Client: This site on a bacterial toxin poses a mixed problem: greasy patches lie close to charged groups, so a binder has to bury oil without stranding charge. The target is this toxin: MKPFHWNPTKNQQLITQRGLSFDEIVQAIAQGQLLDVIEHPNTEQYSHQKIFIVKIKDYVYLVPFVENESEIFLKTIIPSRKMKKKYLGG
The binder is a nanobody, numbered sequentially along the chain, and it starts as: QVQLQESGGGLVQAGGSLRLSCAASGSDIGNSNVGWYRQAPGKEREFVAAIFRAGITLYADSVKGRFTISRDNAKNTVYLQMNSLKPEDTAVYYCAVRRRFSNSYEYWGQGTQVTVSS

Here is the predicted structure of the unmutated complex.
């Protein structure tokens, strides 16, 4: 897998606001908690982006990212009750 | 309905290589997420590698750089090339398929034993 990168300021905001970091996302992925990879639903504004569907503990997070030939850049982390229901059943 | 059959396991000396195959029948898995898992005696099943329908591959840290997952859609088969094998890689290896919007892996193979002697 290509190396993961992210904006450090965004990472700090996520830690402060949600108690969750991109480092924790990367660790969950390495432990096999990546459930799916989907295209971004808003293709007009986000046509280059895909979304990691990641399980952490009993919850599911959407992690939009962009990819080039050398790296994967993580954009944000979005908790999703809808995707928890779809992938974990409730 | 998908049926999965793992093959390619066996006994190998440390430092050696094996190639596992996960052959699918009953449905085309070329657009599915496919994972390899392993379970050693007395331990929980752990993630090894996955290949997603977007072409992204994923590896557990313990196998990164040594194992390579690949897919041959013409044969409806996913492979796990295991190089530089270590005794701690000894386990039963399972492949599993997850359909989109599934709340769990829907199909599992029966497993193939890999034993790495020192």
């Amino acid at each position: 897998m290509k190396p993961f990168h992210w904006n450090p300021t965004k990472n700090q905001q996520l830690i402060t606001q949600r108690g969750l970091s991109f480092d924790e996302i990367v660790q969950a992925i390495a432990q096999g908690q990546l459930l799916d990879v989907i295209e971004h639903p808003n293709t007009e504004q986000y046509s280059h982006q895909k979304i990691f569907i990641v399980k952490i503990k009993d919850y599911v997070y959407l992690v939009p990212f962009v990819e080039n030939e050398s790296e994967i850049f993580l954009k944000t982390i979005i908790p999703s009750r809808k995707m928890k229901k779809k992938y974990l059943g409730g | 309905q998908v049926q999965l059959q793992e093959s390619g396991g066996g006994l190998v000396q440390a430092g050696g290589s094996l190639r596992l195959s996960c052959a699918a029948s009953g449905s085309d898995i070329g657009n599915s997420n496919v994972g390899w898992y392993r379970q050693a005696p007395g331990k929980e099943r752990e993630f090894v590698a996955a290949i997603f329908r977007a072409g992204i591959t994923l590896y557990a840290d313990s196998v990164k750089g040594r194992f390579t997952i690949s897919r041959d859609n013409a044969k409806n088969t996913v492979y796990l090339q295991m190089n530089s094998l270590k005794p701690e890689d000894t386990a039963v290896y399972y492949c599993a398929v997850r359909r989109r919007f599934s709340n769990s892996y829907e199909y599992w193979g029966q497993g193939t034993q890999v034993t790495v002697s020192s």
Where does it touch?

Consultant: Its second loop (CDR2) lies on the greasy part. Phe52, Ala54, Ile56 and Leu58 cover target residues Met1, Ile29, Leu34, Val37 and Phe65. Asn33 in the first loop (CDR1) hydrogen-bonds to the target's Asp36, an acid. In the third loop (CDR3), Arg98 lies on Leu35, Phe101 on Lys86 and Tyr87, and Asn103 on Leu88. All of this, structures and binding outcomes alike, is computed: plausible guesses from a model, with nothing measured. Each trial is compared with the parent, the best design so far.

Client: The first trial is N33Y + Y59N. What happens?

Consultant: In the parent, Asn33 hydrogen-bonds to Asp36, while Tyr59 in CDR2 only grazes Met1 and Ala30. Predicted binding is weaker, so the parent stays. The model cannot place the variant reliably, so there are no new contacts to read. Tyrosine is far bulkier than asparagine and may crowd the spot near Asp36, but the two substitutions are not separated.

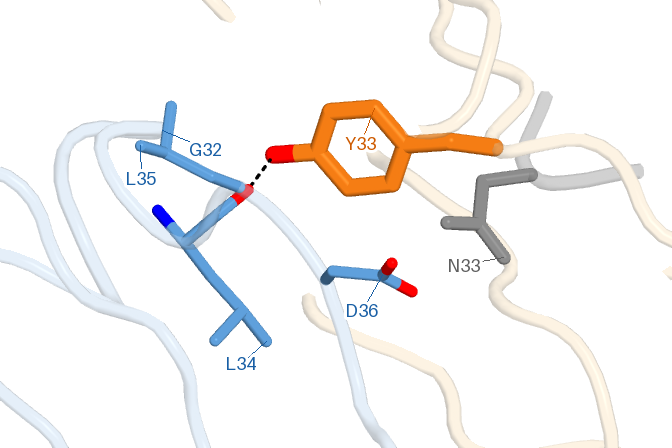
Close-up of N33Y, with the old side chain in gray, the new one in orange and target residues Gly32, Leu34, Leu35 and Asp36 in blue. Each close-up shows one of several predicted models, with close polar atoms joined by dashes; the text goes by what most predictions agree on, which may be fewer bonds.

Client: Next come four substitutions: L58I + R98N + F101T + N103Y.

Consultant: They replace Leu58 on Met1, Ile29 and Leu34, Arg98 on Leu35, Phe101 on Lys86 and Tyr87, and Asn103 on Leu88. Together they are predicted to impair binding, and none is kept. No trustworthy placement emerges. One plausible factor is that threonine offers much less surface than phenylalanine, though any of the four could be responsible.

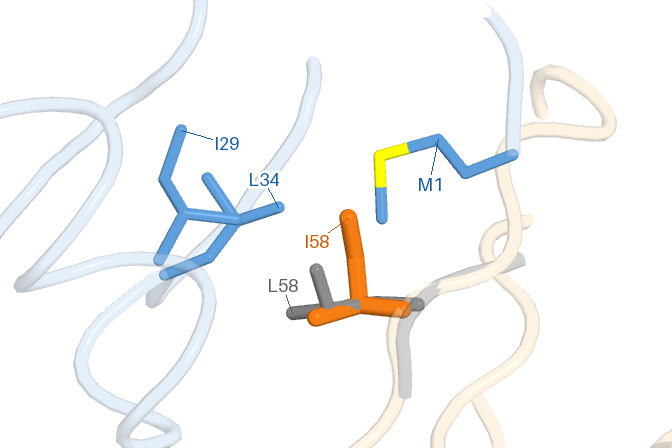
Close-up of L58I, with target residues Met1, Ile29 and Leu34.

Client: And N33I + N103F?

Consultant: Asn33 holds its hydrogen bond to Asp36, and Asn103 rests on Leu88. The pair comes out weaker in predicted binding, and the parent is unchanged. The variant's position is again uncertain. Isoleucine's side chain cannot hydrogen-bond, so it would leave Asp36 without that partner. That is a likely contributor, not a proven one.

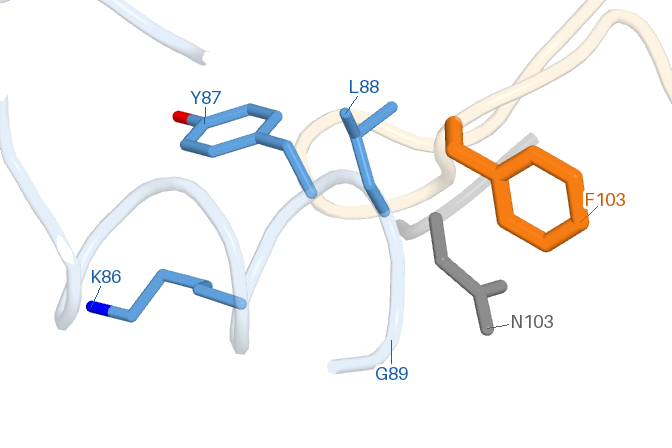
Close-up of N103F, with target residues Lys86, Tyr87, Leu88 and Gly89.

Client: Now a single substitution, L58V.

Consultant: Leu58 sits in CDR2 against Met1, Ile29 and Leu34. With valine there, predicted binding is much stronger, and V58 joins the parent. Val58 keeps Met1 and Ile29 but loses Leu34, while Phe47, a framework residue, now also reaches Ala30. Valine is still greasy but smaller, which perhaps lets the surroundings settle closer to the target.

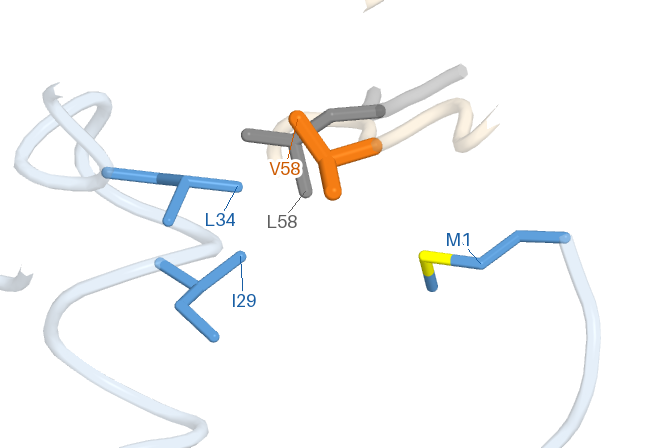
Close-up of L58V, with target residues Met1, Ile29 and Leu34.

Client: On that parent, what does N33S + A54G do?

Consultant: Asn33 bonds to Asp36, and Ala54 in CDR2 lies against the target's Lys50. Predicted binding is essentially unchanged, so neither substitution is carried forward. Ser33 merely brushes Leu35, and Gly54 has only a slight touch on Lys50. Meanwhile Arg100 in CDR3 forms a salt bridge with Asp36. That opposite-charge pairing may make up for the lost hydrogen bond.

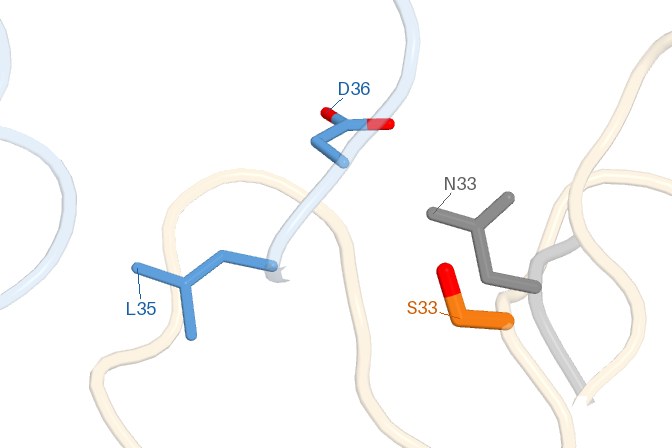
Close-up of N33S, with target residues Leu35 and Asp36.

Client: The next trial is R53I + S102R.

Consultant: Arg53 in CDR2 lightly touches Val37 and Ile38, and Ser102 in CDR3 has no lasting contact. Predicted binding is stronger, and both substitutions enter the parent. Ile53 touches nothing steadily. Arg102 lies over Leu88 and Gly89, and its backbone hydrogen-bonds with the backbone of Lys86. Elsewhere, Arg98 hydrogen-bonds to the backbone of Gly32, and Arg100 pairs with Asp36. Arginine's longer side chain probably helps position 102 reach the target, but the trial does not show how much each substitution matters.

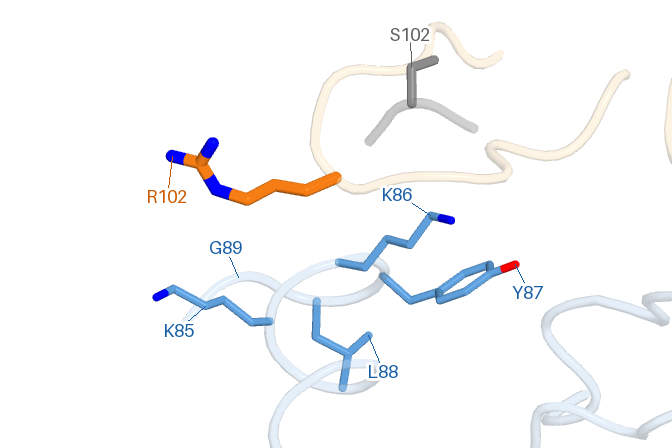
Close-up of S102R, the old binder laid onto the new pose, with target residues Lys85, Lys86, Tyr87, Leu88 and Gly89.

Client: Then A54I + T57V + Y59M + F101Y, three in CDR2 and one in CDR3.

Consultant: Ala54 contacts Val37, Thr57 skims Met1, Tyr59 covers Met1, and Phe101 covers Lys86 and Tyr87. The set is predicted to impair binding, so the parent stands. Ile54 adds Lys50 to its contacts, Val57 and Tyr101 touch what their predecessors touched, and Met59 only grazes Ala30. CDR3 gains some hydrogen bonds, but Ile56 loses Phe65, Val58 loses Leu34, and Lys64 loses Met1. The lost greasy contacts may outweigh the gains.

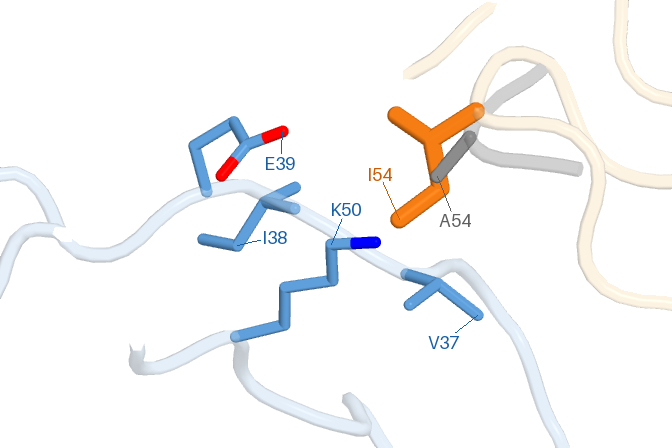
Close-up of A54I, with target residues Val37, Ile38, Glu39 and Lys50.

Client: What about I56N + T57S + R100Q + R102Y?

Consultant: Ile56 covers Val37 and Phe65, Thr57 barely meets Met1, Arg100 pairs with Asp36, and Arg102 holds Lys86, Leu88 and Gly89. Predicted binding is much weaker, and nothing is kept. The model gives no dependable position for the variant. Glutamine has no charge, so it cannot form Arg100's salt bridge with Asp36. That may be part of the loss, alongside the other three changes.

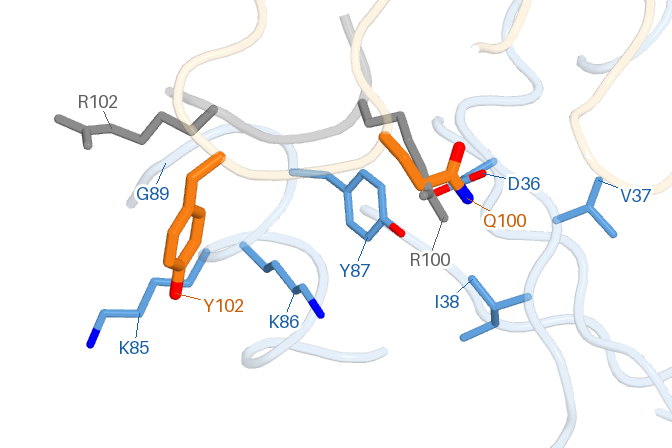
Close-up of R100Q and R102Y, the variant laid onto the earlier design's pose, with target residues Asp36, Val37, Ile38, Lys85, Lys86, Tyr87 and Gly89.

Client: G30S, alone, in CDR1?

Consultant: Gly30 makes no steady contact with the target. The substitution leaves predicted binding about where it was, and the parent keeps its glycine. Ser30 makes no steady contact either, which fits a position that has little direct say in the interface.

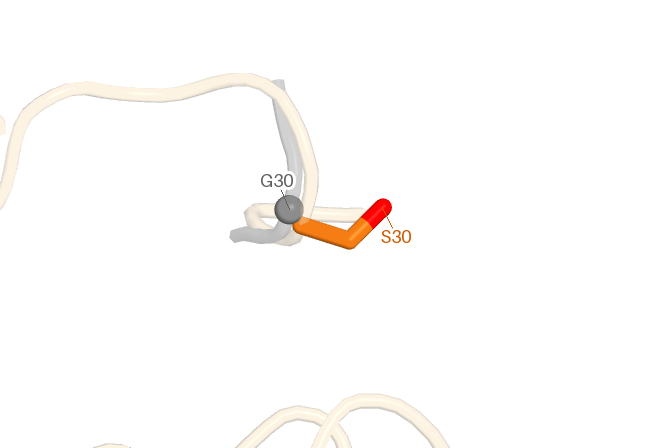
Close-up of G30S, where no target residue is near enough to be drawn.

Client: V34T is also alone and also in CDR1.

Consultant: Val34 does not touch the target steadily either. Yet predicted binding is weaker, and valine stays. Thr34 makes no contact itself, but Ile56 loses Phe65, and Arg98 loses its hydrogen bonds to the backbones of Gly32 and Leu34. Arg100 gains one to the backbone of Val37. Threonine is about valine's size but more polar, so the effect is probably indirect, through the binder's own packing.

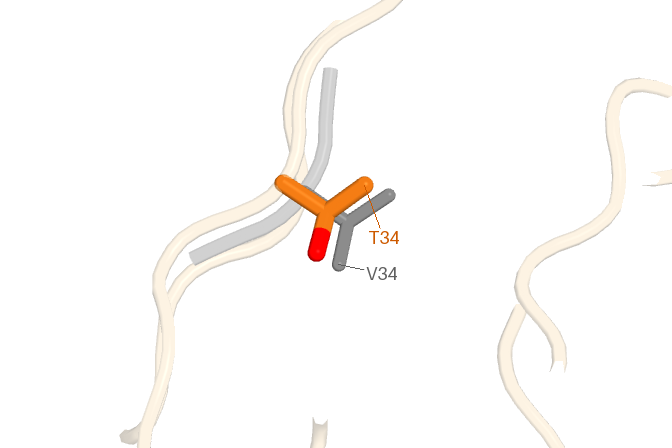
Close-up of V34T, where no target residue is near enough to be drawn.

Client: Next, V58R + F101L.

Consultant: Val58 nestles against Met1, Ile29 and Leu34, and Phe101 against Lys86 and Tyr87. Predicted binding drops sharply, and the parent is retained. The variant cannot be placed with confidence. A long, charged arginine suits that greasy pocket poorly, which is a likely reason, though F101L may contribute.

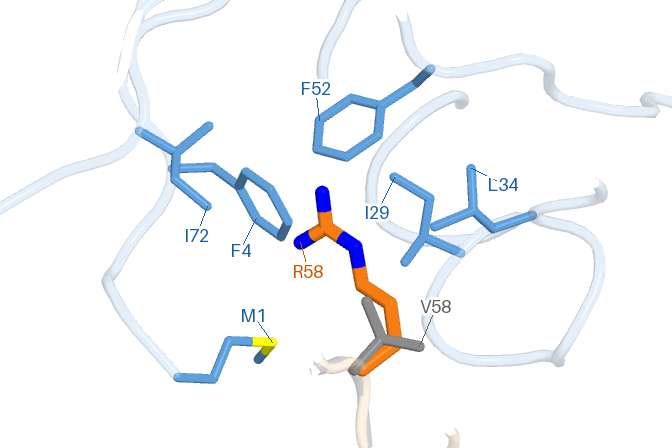
Close-up of V58R, the variant laid onto the earlier design's pose, with the target's Met1, Phe4, Ile29, Leu34, Phe52 and Ile72.

Client: And S32Y + A54G + F101G + N103G?

Consultant: Ser32 and Asn103 have no steady contact in the parent. Ala54 sits on Val37, and Phe101 on Lys86 and Tyr87. The set is predicted to improve binding, and all four substitutions are carried forward. Tyr32 still touches nothing steadily, Gly54 just meets Lys50, and Gly103 skims Leu35 and Tyr87. Gly101 gives up the phenylalanine's contacts, but its backbone hydrogen-bonds to Asp36. Arg98 now lies on Leu35 and bonds to its backbone, and Arg100 bonds to the backbone of Val37. In exchange, Arg98 loses Gly32, and Arg102 loses Lys86 and Gly89. Small glycines may let CDR3 sit closer, but no single substitution can claim the gain.

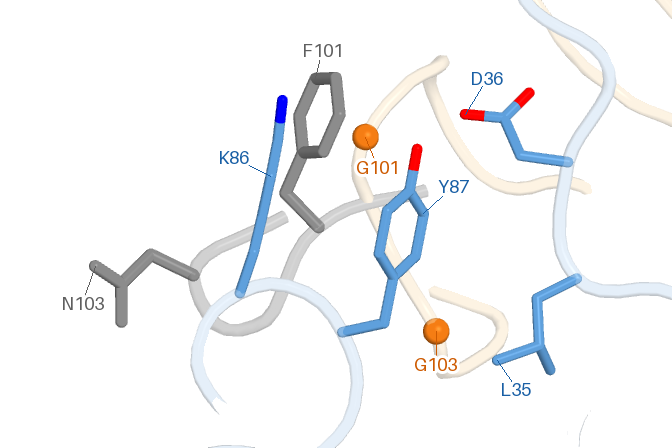
Close-up of F101G and N103G, the old binder laid onto the new pose, with target residues Leu35, Asp36, Lys86 and Tyr87.

Client: From that parent, F52M + T57Y + R98G + G103D.

Consultant: Phe52 covers Leu34, Asp36 and Val37, and Thr57 grazes Met1. Arg98 lies on Leu35 and hydrogen-bonds to the backbones of Leu34 and Leu35, while Gly103 brushes Leu35 and Tyr87. Predicted binding is much weaker, so all four are dropped. No reliable arrangement appears. Glycine at 98 has no side chain to make those bonds, a plausible cause that this mixture cannot confirm.

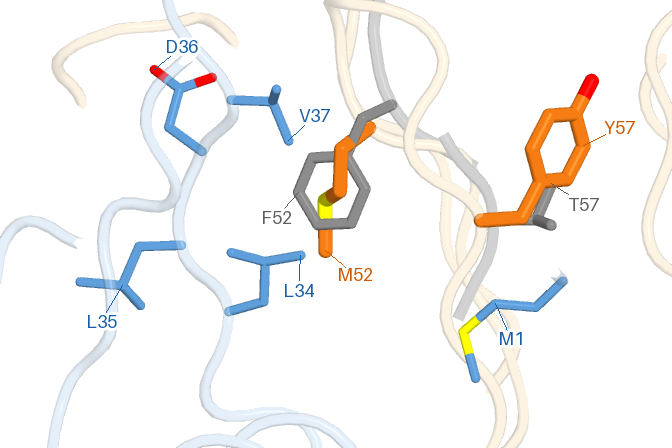
Close-up of F52M and T57Y, the variant laid onto the earlier design's pose, with target residues Met1, Leu34, Leu35, Asp36 and Val37.

Client: Then R98G by itself?

Consultant: The residue replaced is the same Arg98, with its hold on Leu34 and Leu35. Alone, the substitution still makes predicted binding much weaker, and arginine stays. Gly98 has no steady contact with the target. Here the loss does belong to one position, and the missing side chain is the likely reason.

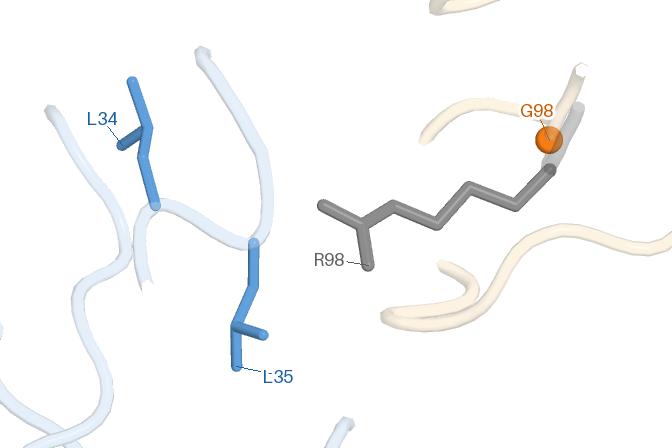
Close-up of R98G, with target residues Leu34 and Leu35.

Client: N33D + Y59R + G101I + G103T?

Consultant: Asn33 hydrogen-bonds to Asp36, Tyr59 lies on Met1, Gly101's backbone bonds to Asp36, and Gly103 touches Leu35 and Tyr87 lightly. Together the substitutions are predicted to impair binding severely, and the parent holds. The variant has no well-defined position. Aspartate at 33 would bring a negative charge near the target's own Asp36, so repulsion is one likely factor among several.

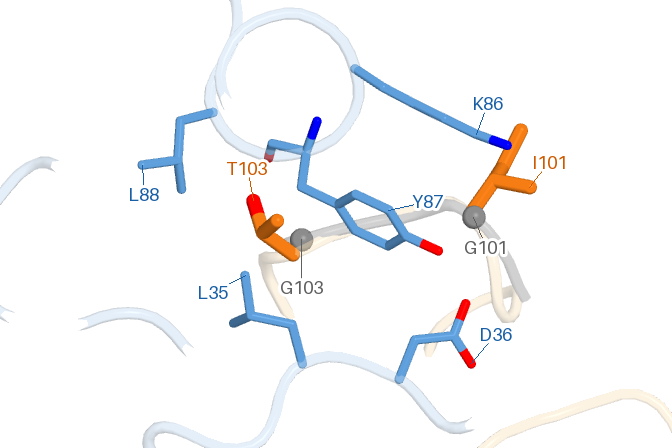
Close-up of G101I and G103T, the variant laid onto the earlier design's pose, with target residues Leu35, Asp36, Lys86, Tyr87 and Leu88.

Client: R102K, on its own.

Consultant: In this parent, Arg102 only skims Leu35 and Tyr87. Swapping it for lysine makes no real difference to predicted binding, and arginine remains. Lys102 skims the same two residues. Both side chains are long and positive, which fits the even result.

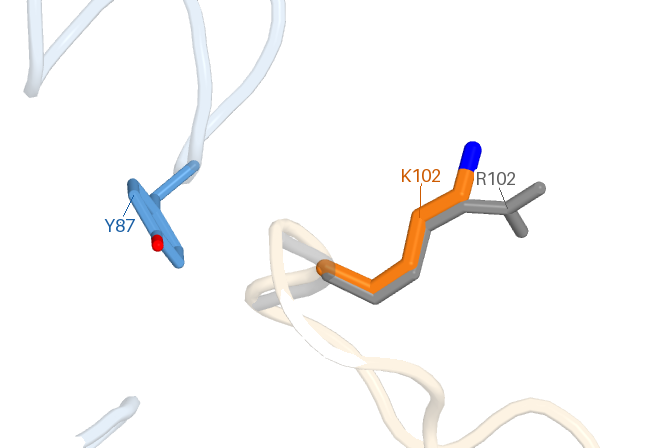
Close-up of R102K, with target residue Tyr87.

Client: F52S + G54Y + R100Y + G101S?

Consultant: Phe52 covers Leu34, Asp36 and Val37, and Gly54 barely reaches Lys50. Arg100 sits on Asp36 and hydrogen-bonds to the backbone of Val37, and Gly101's backbone bonds to Asp36. Predicted binding is far weaker, and the parent is untouched. The pose is unreliable. Small, polar serine cannot replace phenylalanine's broad greasy surface, which probably hurts, but the blame is shared among four changes.

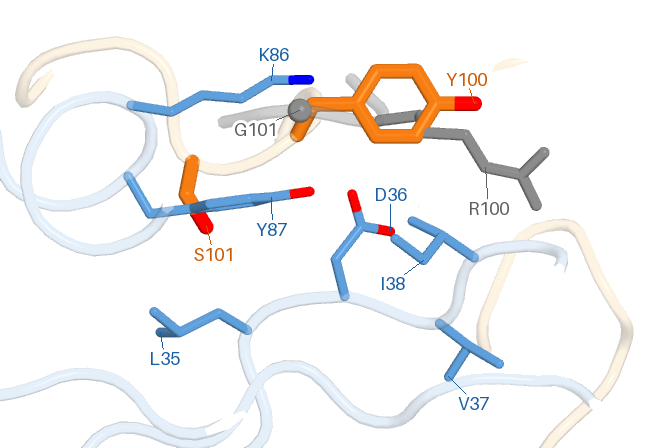
Close-up of R100Y and G101S, the variant laid onto the earlier design's pose, with target residues Leu35, Asp36, Val37, Ile38, Lys86 and Tyr87.

Client: Now F52Y + Y59W + R100K + R102K.

Consultant: Phe52, Tyr59, Arg100 and Arg102 have the same contacts as before, with Tyr59 on Met1. Predicted binding holds level, so the parent is kept. Tyr52 retains Phe52's contacts and adds a hydrogen bond to the backbone of Leu34. Trp59 stays on Met1, Lys100 forms a salt bridge with Asp36 and still bonds to the backbone of Val37, and Lys102 touches lightly. Val58 loses Leu34, and Arg98 loses its bond to Leu35. Each swap keeps the aromatic or positive character, which may be why little changes.

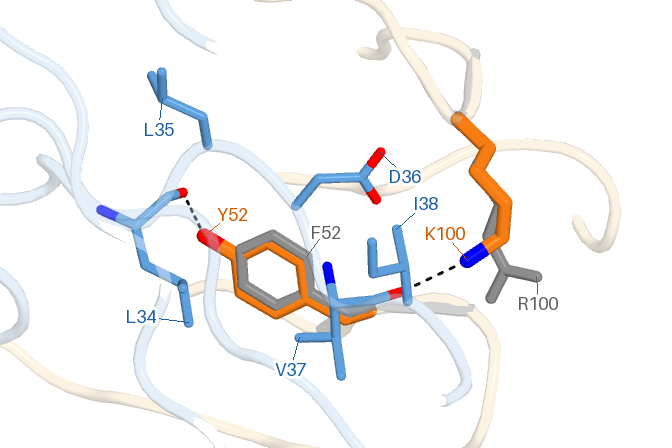
Close-up of F52Y and R100K, with target residues Leu34, Leu35, Asp36, Val37 and Ile38.

Client: And G101Q + G103M?

Consultant: Gly101's backbone hydrogen-bonds to Asp36, and Gly103 grazes Leu35 and Tyr87. Predicted binding is weaker, and both glycines stay. Gln101 keeps the backbone bond and adds contact with Lys86 and Tyr87, while Met103 covers Tyr87 and Leu88. The contacts alone do not explain the loss, since they increase.

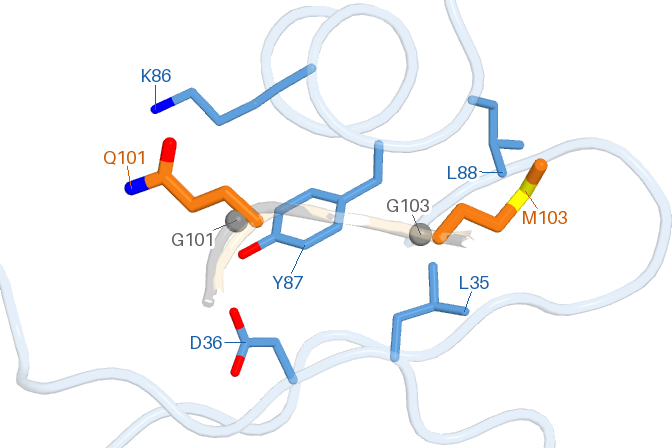
Close-up of G101Q and G103M, with target residues Leu35, Asp36, Lys86, Tyr87 and Leu88.

Client: So which design stands as the overall best?

Consultant: The parent formed by S32Y + A54G + F101G + N103G, on top of L58V and R53I + S102R. Its predicted binding is much stronger than the starting design's. Its sequence is: QVQLQESGGGLVQAGGSLRLSCAASGSDIGNYNVGWYRQAPGKEREFVAAIFIGGITVYADSVKGRFTISRDNAKNTVYLQMNSLKPEDTAVYYCAVRRRGRGSYEYWGQGTQVTVSS

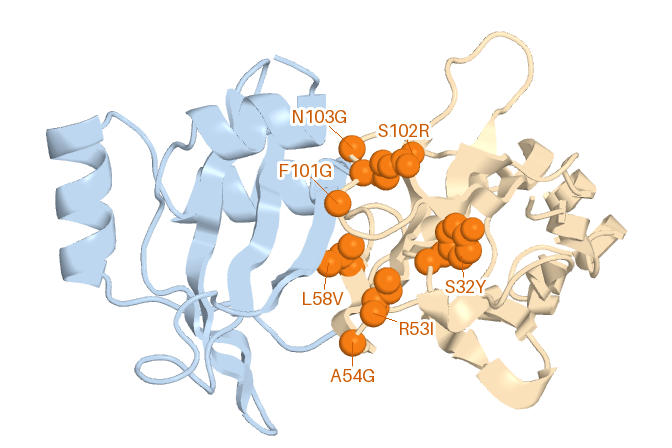
The whole final complex, with the target in pale blue, the binder in pale orange and the side chains that differ from the start as orange spheres.

Client: What, then, does this target want from a binder?

Consultant: The predictions favor a greasy CDR2 over Met1, Ile29, Leu34, Val37 and Phe65. Position 58 has the clearest lesson there: valine beats leucine, and arginine appears only in a much weaker pair. Position 52 seems to want an aromatic ring, since tyrosine is tolerated while methionine and serine appear in failing sets. Position 59 looks similar, with tryptophan tolerated in place of tyrosine. Ile56 is best left greasy, though its one replacement was tested in company.

Around Asp36, the predictions favor positive charge at 100, where arginine and lysine both serve, and a small polar residue at 33, where asparagine is kept and serine is tolerated. Arg98 is the firmest requirement in CDR3, because removing its side chain alone costs a great deal. At 102, arginine and lysine are interchangeable.

Glycine at 101 and 103 belongs to the best design, and every later set that replaces either one is weaker, but their separate shares are unknown. Val34 should stay, even though it never touches the target steadily.

What to avoid is charge in the greasy patch, a negative charge near Asp36, and bulk added to CDR3 just to gain contacts. The first two cautions rest on combined substitutions, so they remain likely rather than settled.